Q: What surface does this minibinder cover on RimM, a ribosome maturation factor from Peptoniphilaceae?
Target: MKKLSDFSIIGKIINTRGIKGELKVQPVNEDLARFYELESVFVGENLEEFEILKISDNNKFIFMSFRDYENINDVLHLKGENIYVHDTRRVELKENQFFVDDIIGSKVVNTENIVLGIIIDIIENPANDVYVLEDEKRVRSFIPAVKAFIKKVDTENKVIVIDPIEGMIN
Starting binder: SYEELLRQYKETKQKIKDEYESPDMSFDVLDELVDELSAITIKILGGKPYEPDDGIGHPRRRRRQ

Folding the sequences together gives this model.
């Protein structure tokens, strides 16, 4: 039995758009990326579950449609309802968590601003991930993704500052 | 000793490189080598147990529009 207290509101359905069941959603905050990690959502205080078919945004609102609800008449009753996710399925970036495409392709420098190479891959591991650095000669180094070595991740400029130990680089 | 830990680190790093660049790469072997490298790294850093904010979070994929 689902309890409302186990769920968190992430947005509100404020209108429909078009005739094919698309819904305009006002998110509760400016973090629109959280919606894109979801496979399904719950709507209304009855917590009816809907599988997300399509999703997009215009930087202010989320637009989504639900599998098997592809006509406006199927979704008119959802107008005004809150959208919920289960607390265990909340989508958020943890502190010191980054997107893959912000890491891969980043230029790597040491603490003296000397360019060491480019991140070309991430080896995922339960203990800690490993960034794969490739230098100008295509020689690869393997950097454990821990704060002792990774000093700054500048996603805007795609630069990673590291403080390596002896033998880590090449 | 620190010098022995550095030797173990360099040896394990080379094994990771060899496996990563192998045409027959095994993810299971790579995972075991990365686990070994992590254990050596903890010892090099003074044996401090991992704390929640010591690591860089596992990266997430961004959905494209």
């Amino acid at each position: 039995m689902k309890k409302l207290s186990d769920f968190s509101i992430i947005g509100k359905i404020i209108n429909t758009r078009g005739i094919k069941g698309e819904l305009k959603v006002q998110p509760v905050n400016e973090d629109l990326a959280r919606f894109y990690e979801l496979e399904s959502v719950f709507v209304g205080e009855n917590l009816e579950e809907f599988e997300i078919l399509k999703i997009s945004d215009n930087n202010k609102f989320i637009f989504m449609s639900f599998r098997d609800y592809e006509n406006i008449n199927d979704v008119l009753h959802l107008k005004g309802e809150n959208i919920y996710v289960h607390d265990t399925r909340r989508v958020e970036l943890k502190e010191n968590q980054f997107f893959v495409d912000d890491i891969i392709g980043s230029k790597v420098v040491n603490t003296e601003n000397i360019v060491l190479g480019i991140i070309i891959d991430i080896i995922e591991n339960p203990a800690n991930d490993v960034y794969v650095l490739e230098d100008e000669k295509r020689v690869r180094s393997f950097i454990p993704a821990v704060k002792a070595f990774i000093k700054k991740v500048d996603t805007e400029n795609k630069v990673i500052v590291i403080d390596p130990i002896e033998g880590m680089i090449n | 000793s620190y010098e022995e830990l550095l030797r173990q680190y360099k040896e394990t790093k080379q094994k990771i490189k060899d496996e990563y660049e192998s045409p027959d790469m095994s993810f299971d072997v790579l995972d075991e080598l990365v686990d070994e490298l992590s254990a050596i790294t903890i010892k090099i850093l003074g044996g401090k147990p991992y704390e929640p904010d010591d690591g860089i979070g596992h990266p997430r994929r961004r959905r494209r529009q």

A: It covers strands, loops and short helical stretches in the target's C-terminal half. The binder's two helices lie across target residues including I123, V130, F142, F149 and M168, while its tail runs past A145 to K147 and on to N96 through D102. The structures and outcomes here are all model predictions, untested by experiment.

Q: With the starting binder as the template, what does K17->D/D35->L/P59->L do?

A: Predicted binding is about the same, so the template stays. In the first helix, D17 keeps lysine's contact with target F142 and adds a salt bridge to R140. In the second, L35 gives up a hydrogen bond to target N125. The pose shifts, and in the tail L59 takes over the backbone bond to target F98 from binder R60. Gains and losses may cancel.

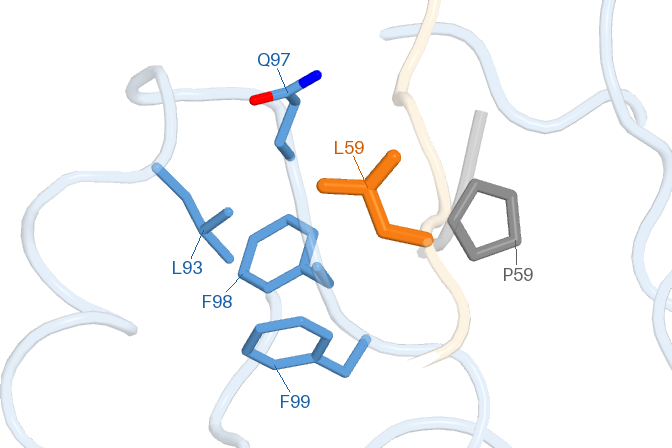
P59->L near target L93, Q97, F98 and F99, with the old binder overlaid on the new pose; in close-ups, old side chains are gray, new ones orange and target residues blue. These views use one predicted model apiece and draw its polar contacts as dashes; the text follows the consensus of the predictions, so the two can differ.

Q: What about Y20->S, in the first helix?

A: The mutant underperforms in silico by a wide margin and cannot be placed reliably. The template's tyrosine hydrogen-bonds to target D121 and rests against I123, V132, R140 and F142. Serine has a hydroxyl too, but is probably far too short to fill that site or reach the aspartate.

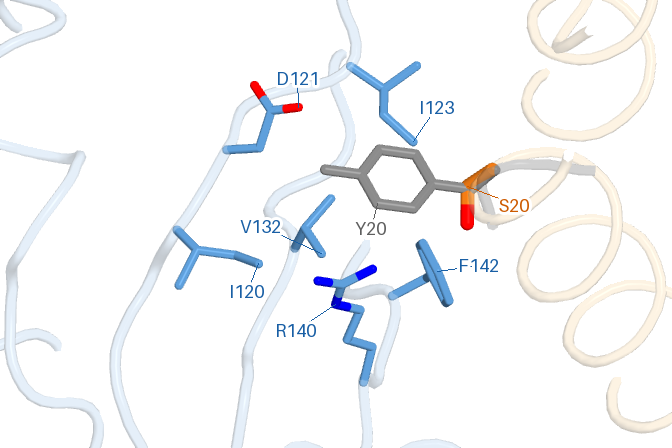
Y20->S overlaid on the template's pose, with target D121, I123, V132, R140 and F142.

Q: And D35->E/Y50->F/H58->S?

A: This one is predicted to bind better and becomes the template. In the tail, F50 settles against target V146, a hydrophobic partner, where tyrosine had no consistent contact. S58 keeps histidine's hydrogen bonds to target Q97 and D129 with less bulk, while E35 loses the bond to N125. The phenylalanine is a plausible contributor, but no replacement is tried alone.

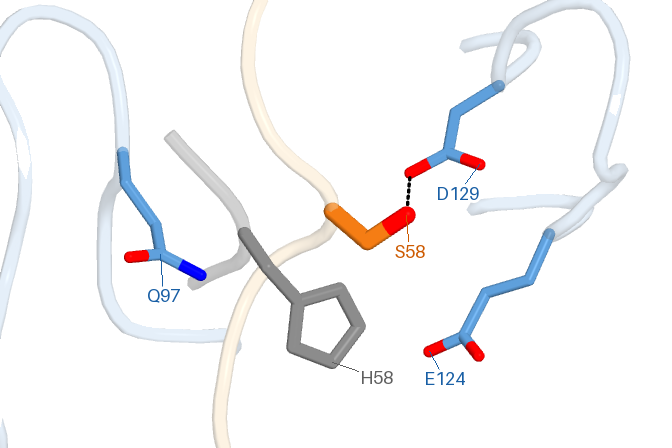
H58->S beside target Q97, E124 and D129.

Q: How does D31->E, in the second helix, compare?

A: It underperforms the template in silico. Both residues hydrogen-bond to target N125 through their backbone and carry the same charge, so the contacts leave the decline unexplained.

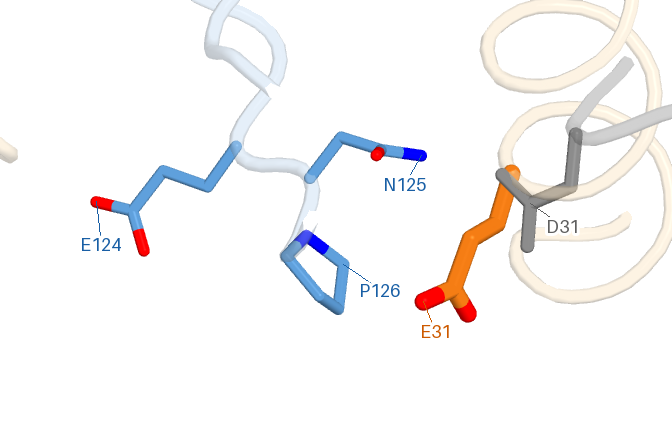
D31->E beside target E124, N125 and P126.

Q: What happens with R61->Y, in the tail?

A: The prediction hardly moves, and the template stands. Arginine lay against target V100; tyrosine leans on L93 and bonds backbone to backbone with V100. Binder R60 meanwhile loses its backbone bonds to target F98 and V100, which suggests an exchange of contacts with no net benefit.

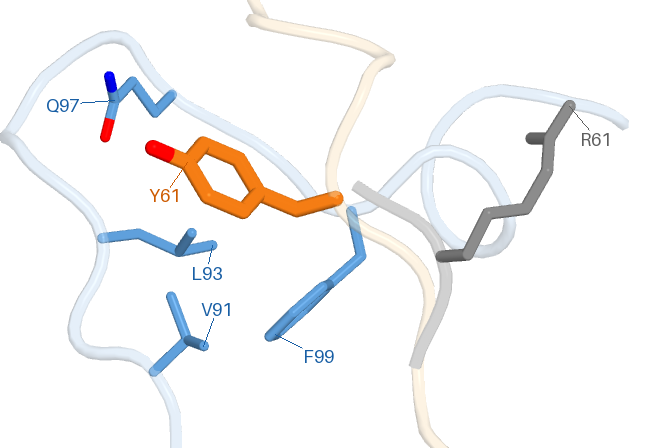
R61->Y near target V91, L93, Q97 and F99, with the old binder overlaid on the new pose.

Q: And K17->W?

A: Predicted binding is far worse, with no dependable binding mode. The template's lysine lies against target F142, as did aspartate in the earlier triple mutant. Since either charge seems tolerable, the likelier trouble is tryptophan's bulk.

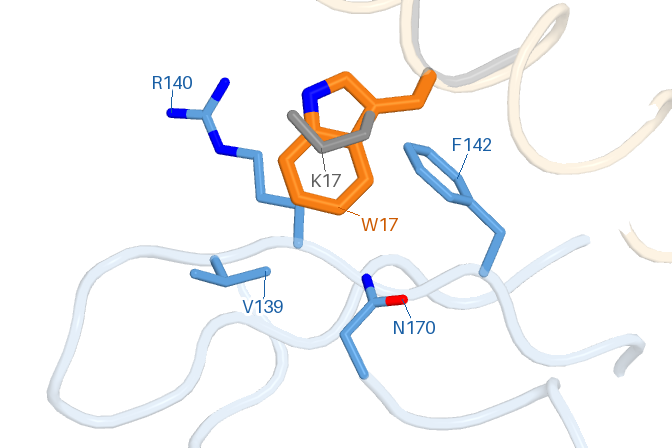
K17->W overlaid on the template's pose, with target V139, R140, F142 and N170.

Q: What does S58->G do?

A: The mutant is on a par with the template in silico and is not kept. Serine's hydrogen bonds to target Q97 and D129 disappear, and glycine only grazes F98 and D129. Binder I56 gains contact with target K147 as other tail contacts loosen. The serine's bonds appear dispensable.

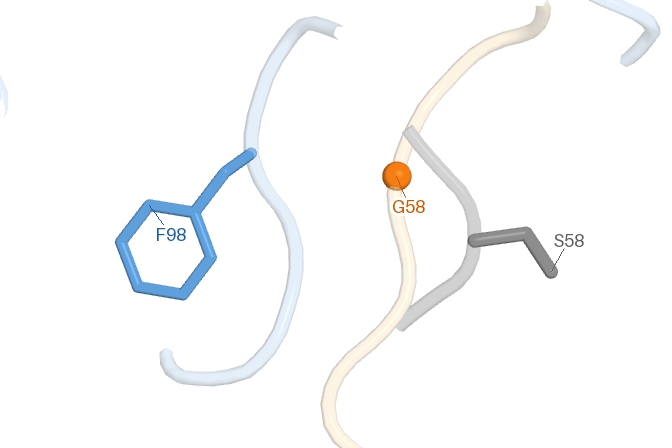
S58->G near target F98, with the old binder overlaid on the new pose.

Q: How about V34->T/G55->A/I56->R?

A: It is predicted to bind worse, and its placement is uncertain. In the template, V34 of the second helix touches target N125 and V130, G55 makes little contact, and I56 nestles among F98, A145, V146 and I150. Putting a charge in that hydrophobic patch could be costly, though the polar threonine or the alanine may share the responsibility.

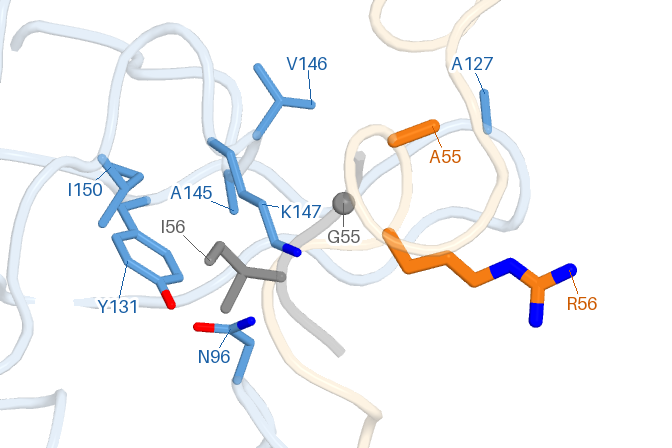
I56->R and G55->A overlaid on the template's pose, with target N96, Y131, A145, V146, K147 and I150.

Q: What does Y20->L give?

A: A much worse binding prediction, without a trustworthy pose. Leucine is hydrophobic, but lacks the broad ring that meets target I123, V132 and F142, and cannot hydrogen-bond to D121. Taken with serine, this suggests that neither a hydroxyl nor a greasy side chain suffices alone.

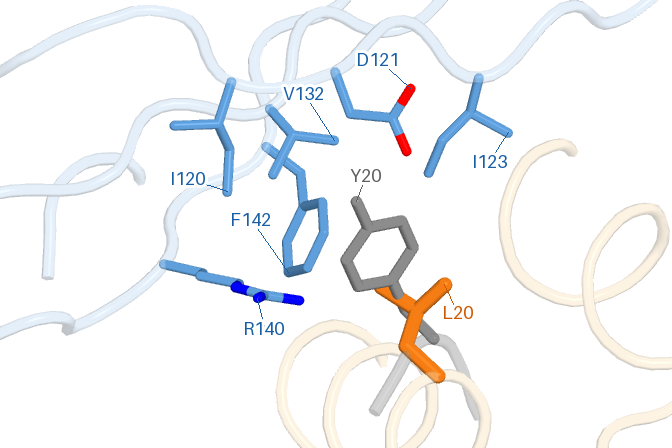
Y20->L among target I120, D121, I123, V132, R140 and F142.

Q: And I56->P?

A: In silico it ties with the template, which stays. Proline has no amide hydrogen, and the backbone bond to target A145 goes, along with the N96 contact. It still touches target F98, V146 and I150, and binder F50 picks up target N128. Covering the hydrophobic patch may matter more than that bond.

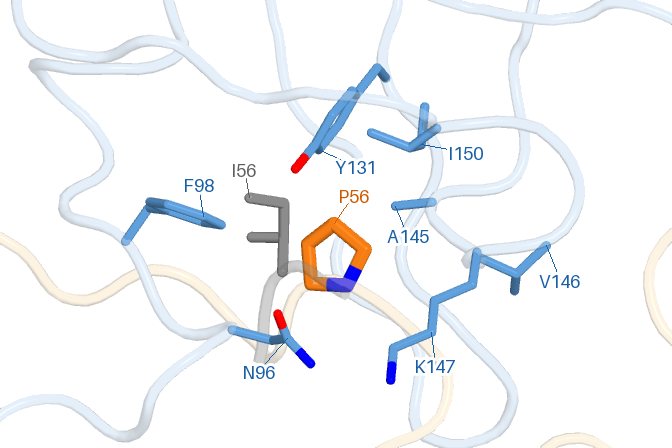
I56->P among target N96, F98, A145, V146 and I150.

Q: What about G55->L?

A: It outperforms the template in silico by a large margin and takes its place. Glycine only brushed the target loop from A145 to K147, whereas leucine rests on V146, which binder F50 and I56 also touch. It probably extends a small hydrophobic cluster, and may also stiffen the tail.

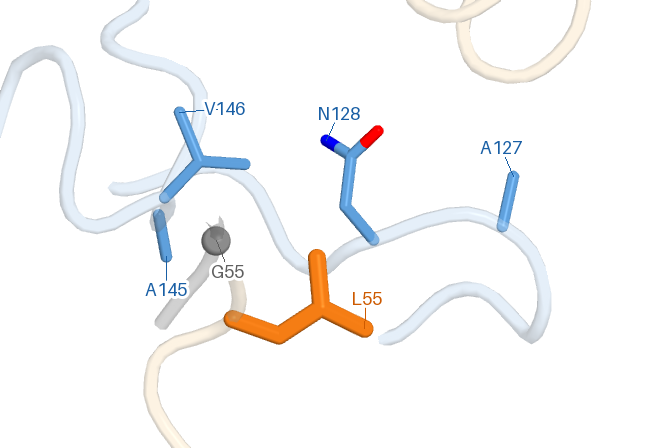
G55->L beside target A127, N128, A145 and V146.

Q: How does I16->V/R60->H/R62->K fare?

A: Worse binding is predicted. In the first helix, V16 still touches target F142, but the pose shifts. H60 loses arginine's backbone bonds to target F98 and V100, bonding instead with R89 and E124. K62 keeps its charge yet loses the D102 salt bridge and the F99 contact, and binder L55 leaves target V146. The rearranged tail is a possible cause.

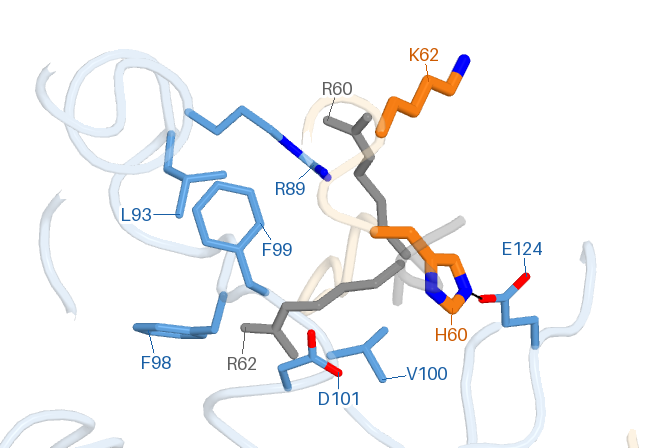
R60->H and R62->K near target R89, F98, F99, V100, D101 and E124.

Q: And L30->F/E35->K/I56->V?

A: This mutant underperforms heavily in silico. In the second helix, F30 touches target I123 as leucine did, and K35, like glutamate, hardly engages. V56 retains isoleucine's partners and adds target K147. The losses lie elsewhere: binder D31 with target N125, V34 with V130, and L55 with V146. The larger F30 might displace the helix, but its effect cannot be separated from the others.

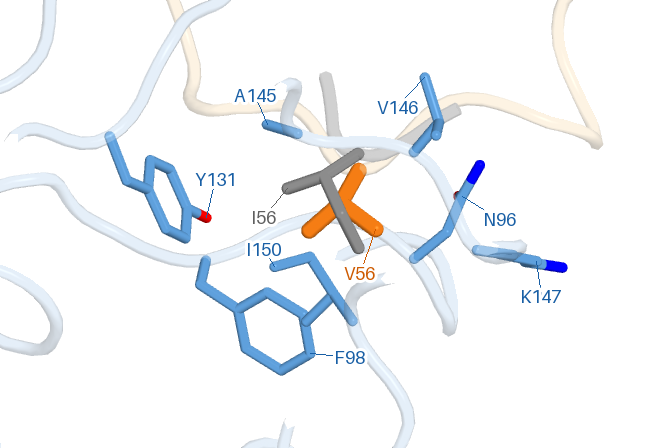
I56->V among target F98, A145, V146, K147 and I150.

Q: What does K10->R/R60->E/R61->K do?

A: It leaves predicted binding essentially level, so the template remains. In the first helix, R10 keeps target G167 but loses the E166 salt bridge. E60 trades arginine's wider network for contacts with target F99 and V100, and K61 stays peripheral. Binder G57 and S58 form new bonds to the backbone of target F98, perhaps compensating. Binder L55 loses V146 here too, so that contact may not fully explain leucine's benefit.

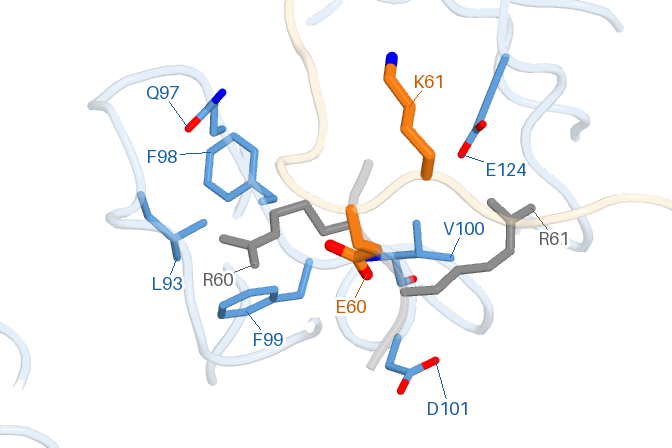
R60->E and R61->K near target F98, F99, V100, D101 and E124.

Q: What about S38->Q/P59->R/R60->N?

A: The mutant is predicted to bind worse. In the second helix, Q38 keeps serine's hydrogen bond to target N128 and adds one to the A127 backbone. R59 takes over the backbone bonds to target F98 and V100 but abandons proline's contacts with I122 and E124, and N60 scarcely reaches the target. Binder R62 and L55 also lose contacts, so the tail's losses may outweigh the added bonds.

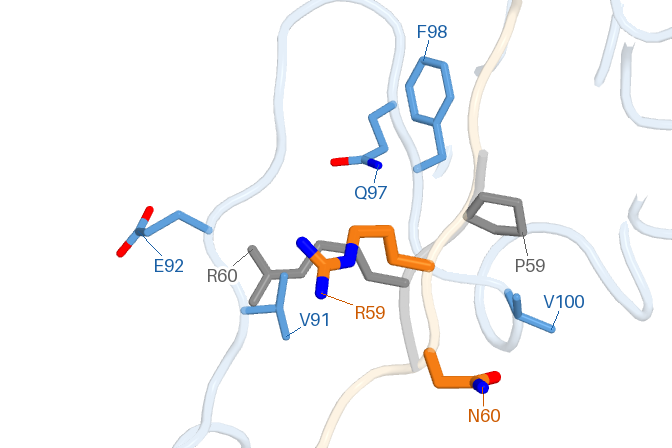
P59->R and R60->N near target V91, E92, Q97, F98 and V100, with the old binder overlaid on the new pose.

Q: And Y20->F/D31->E/E35->Q?

A: It underperforms sharply in silico. F20 keeps tyrosine's neighbors but cannot hydrogen-bond to target D121. E31 loses the backbone bond to target N125, and Q35 remains marginal. The missing hydroxyl fits the other position 20 results, but D31->E is unfavorable by itself, so the hydroxyl's share is uncertain.

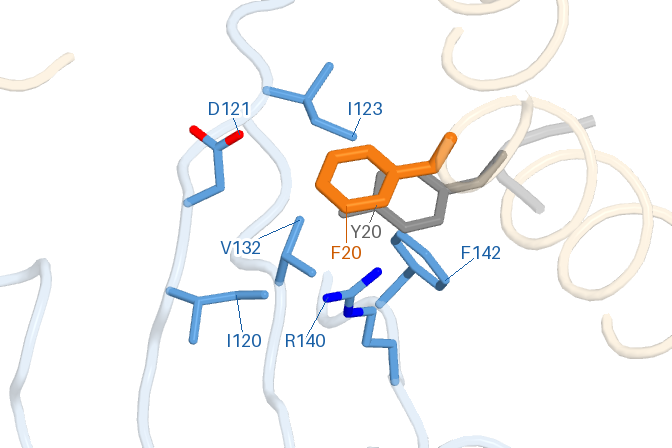
Y20->F among target I120, D121, I123, V132, R140 and F142.

Q: Which design is best overall?

A: The one carrying D35->E/Y50->F/G55->L/H58->S. It is predicted to bind far better than the starting binder, with a confidently modelled interface.
Final binder: SYEELLRQYKETKQKIKDEYESPDMSFDVLDELVEELSAITIKILGGKPFEPDDLIGSPRRRRRQ

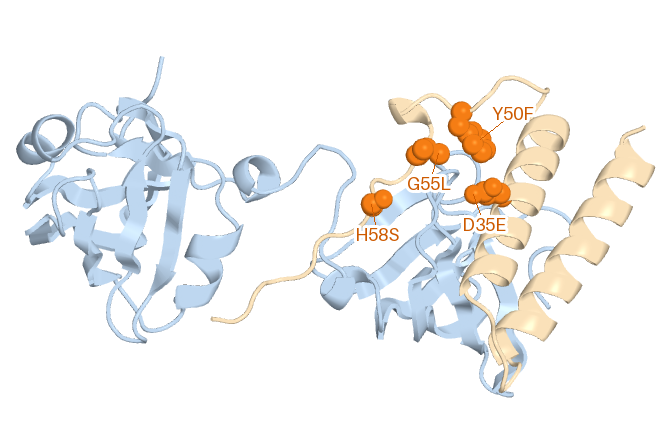
The final complex, with the target pale blue, the binder pale orange and side chains that differ from the start as orange spheres.

Q: What does this target want from a binder?

A: The predictions favor tyrosine at binder position 20, with its ring against target I123, V132 and F142 and a hydrogen bond to D121. They also favor hydrophobic side chains around target V146: leucine at binder 55 most clearly, isoleucine or proline at 56, and possibly phenylalanine at 50. The helices add nonpolar contacts through binder Y9, I16, L30, V34, T41, I44 and L45, though none is varied alone.

Farther along, the tail follows the target backbone around F98 and V100, with binder R62 pairing with target D102. Binder positions 58 to 61 tolerate some variation, but new hydrogen bonds there do not ensure better predicted binding. The predictions argue against serine or leucine at binder 20, tryptophan at 17 and glutamate at 31, and more tentatively against phenylalanine at 20 or a charge at 56.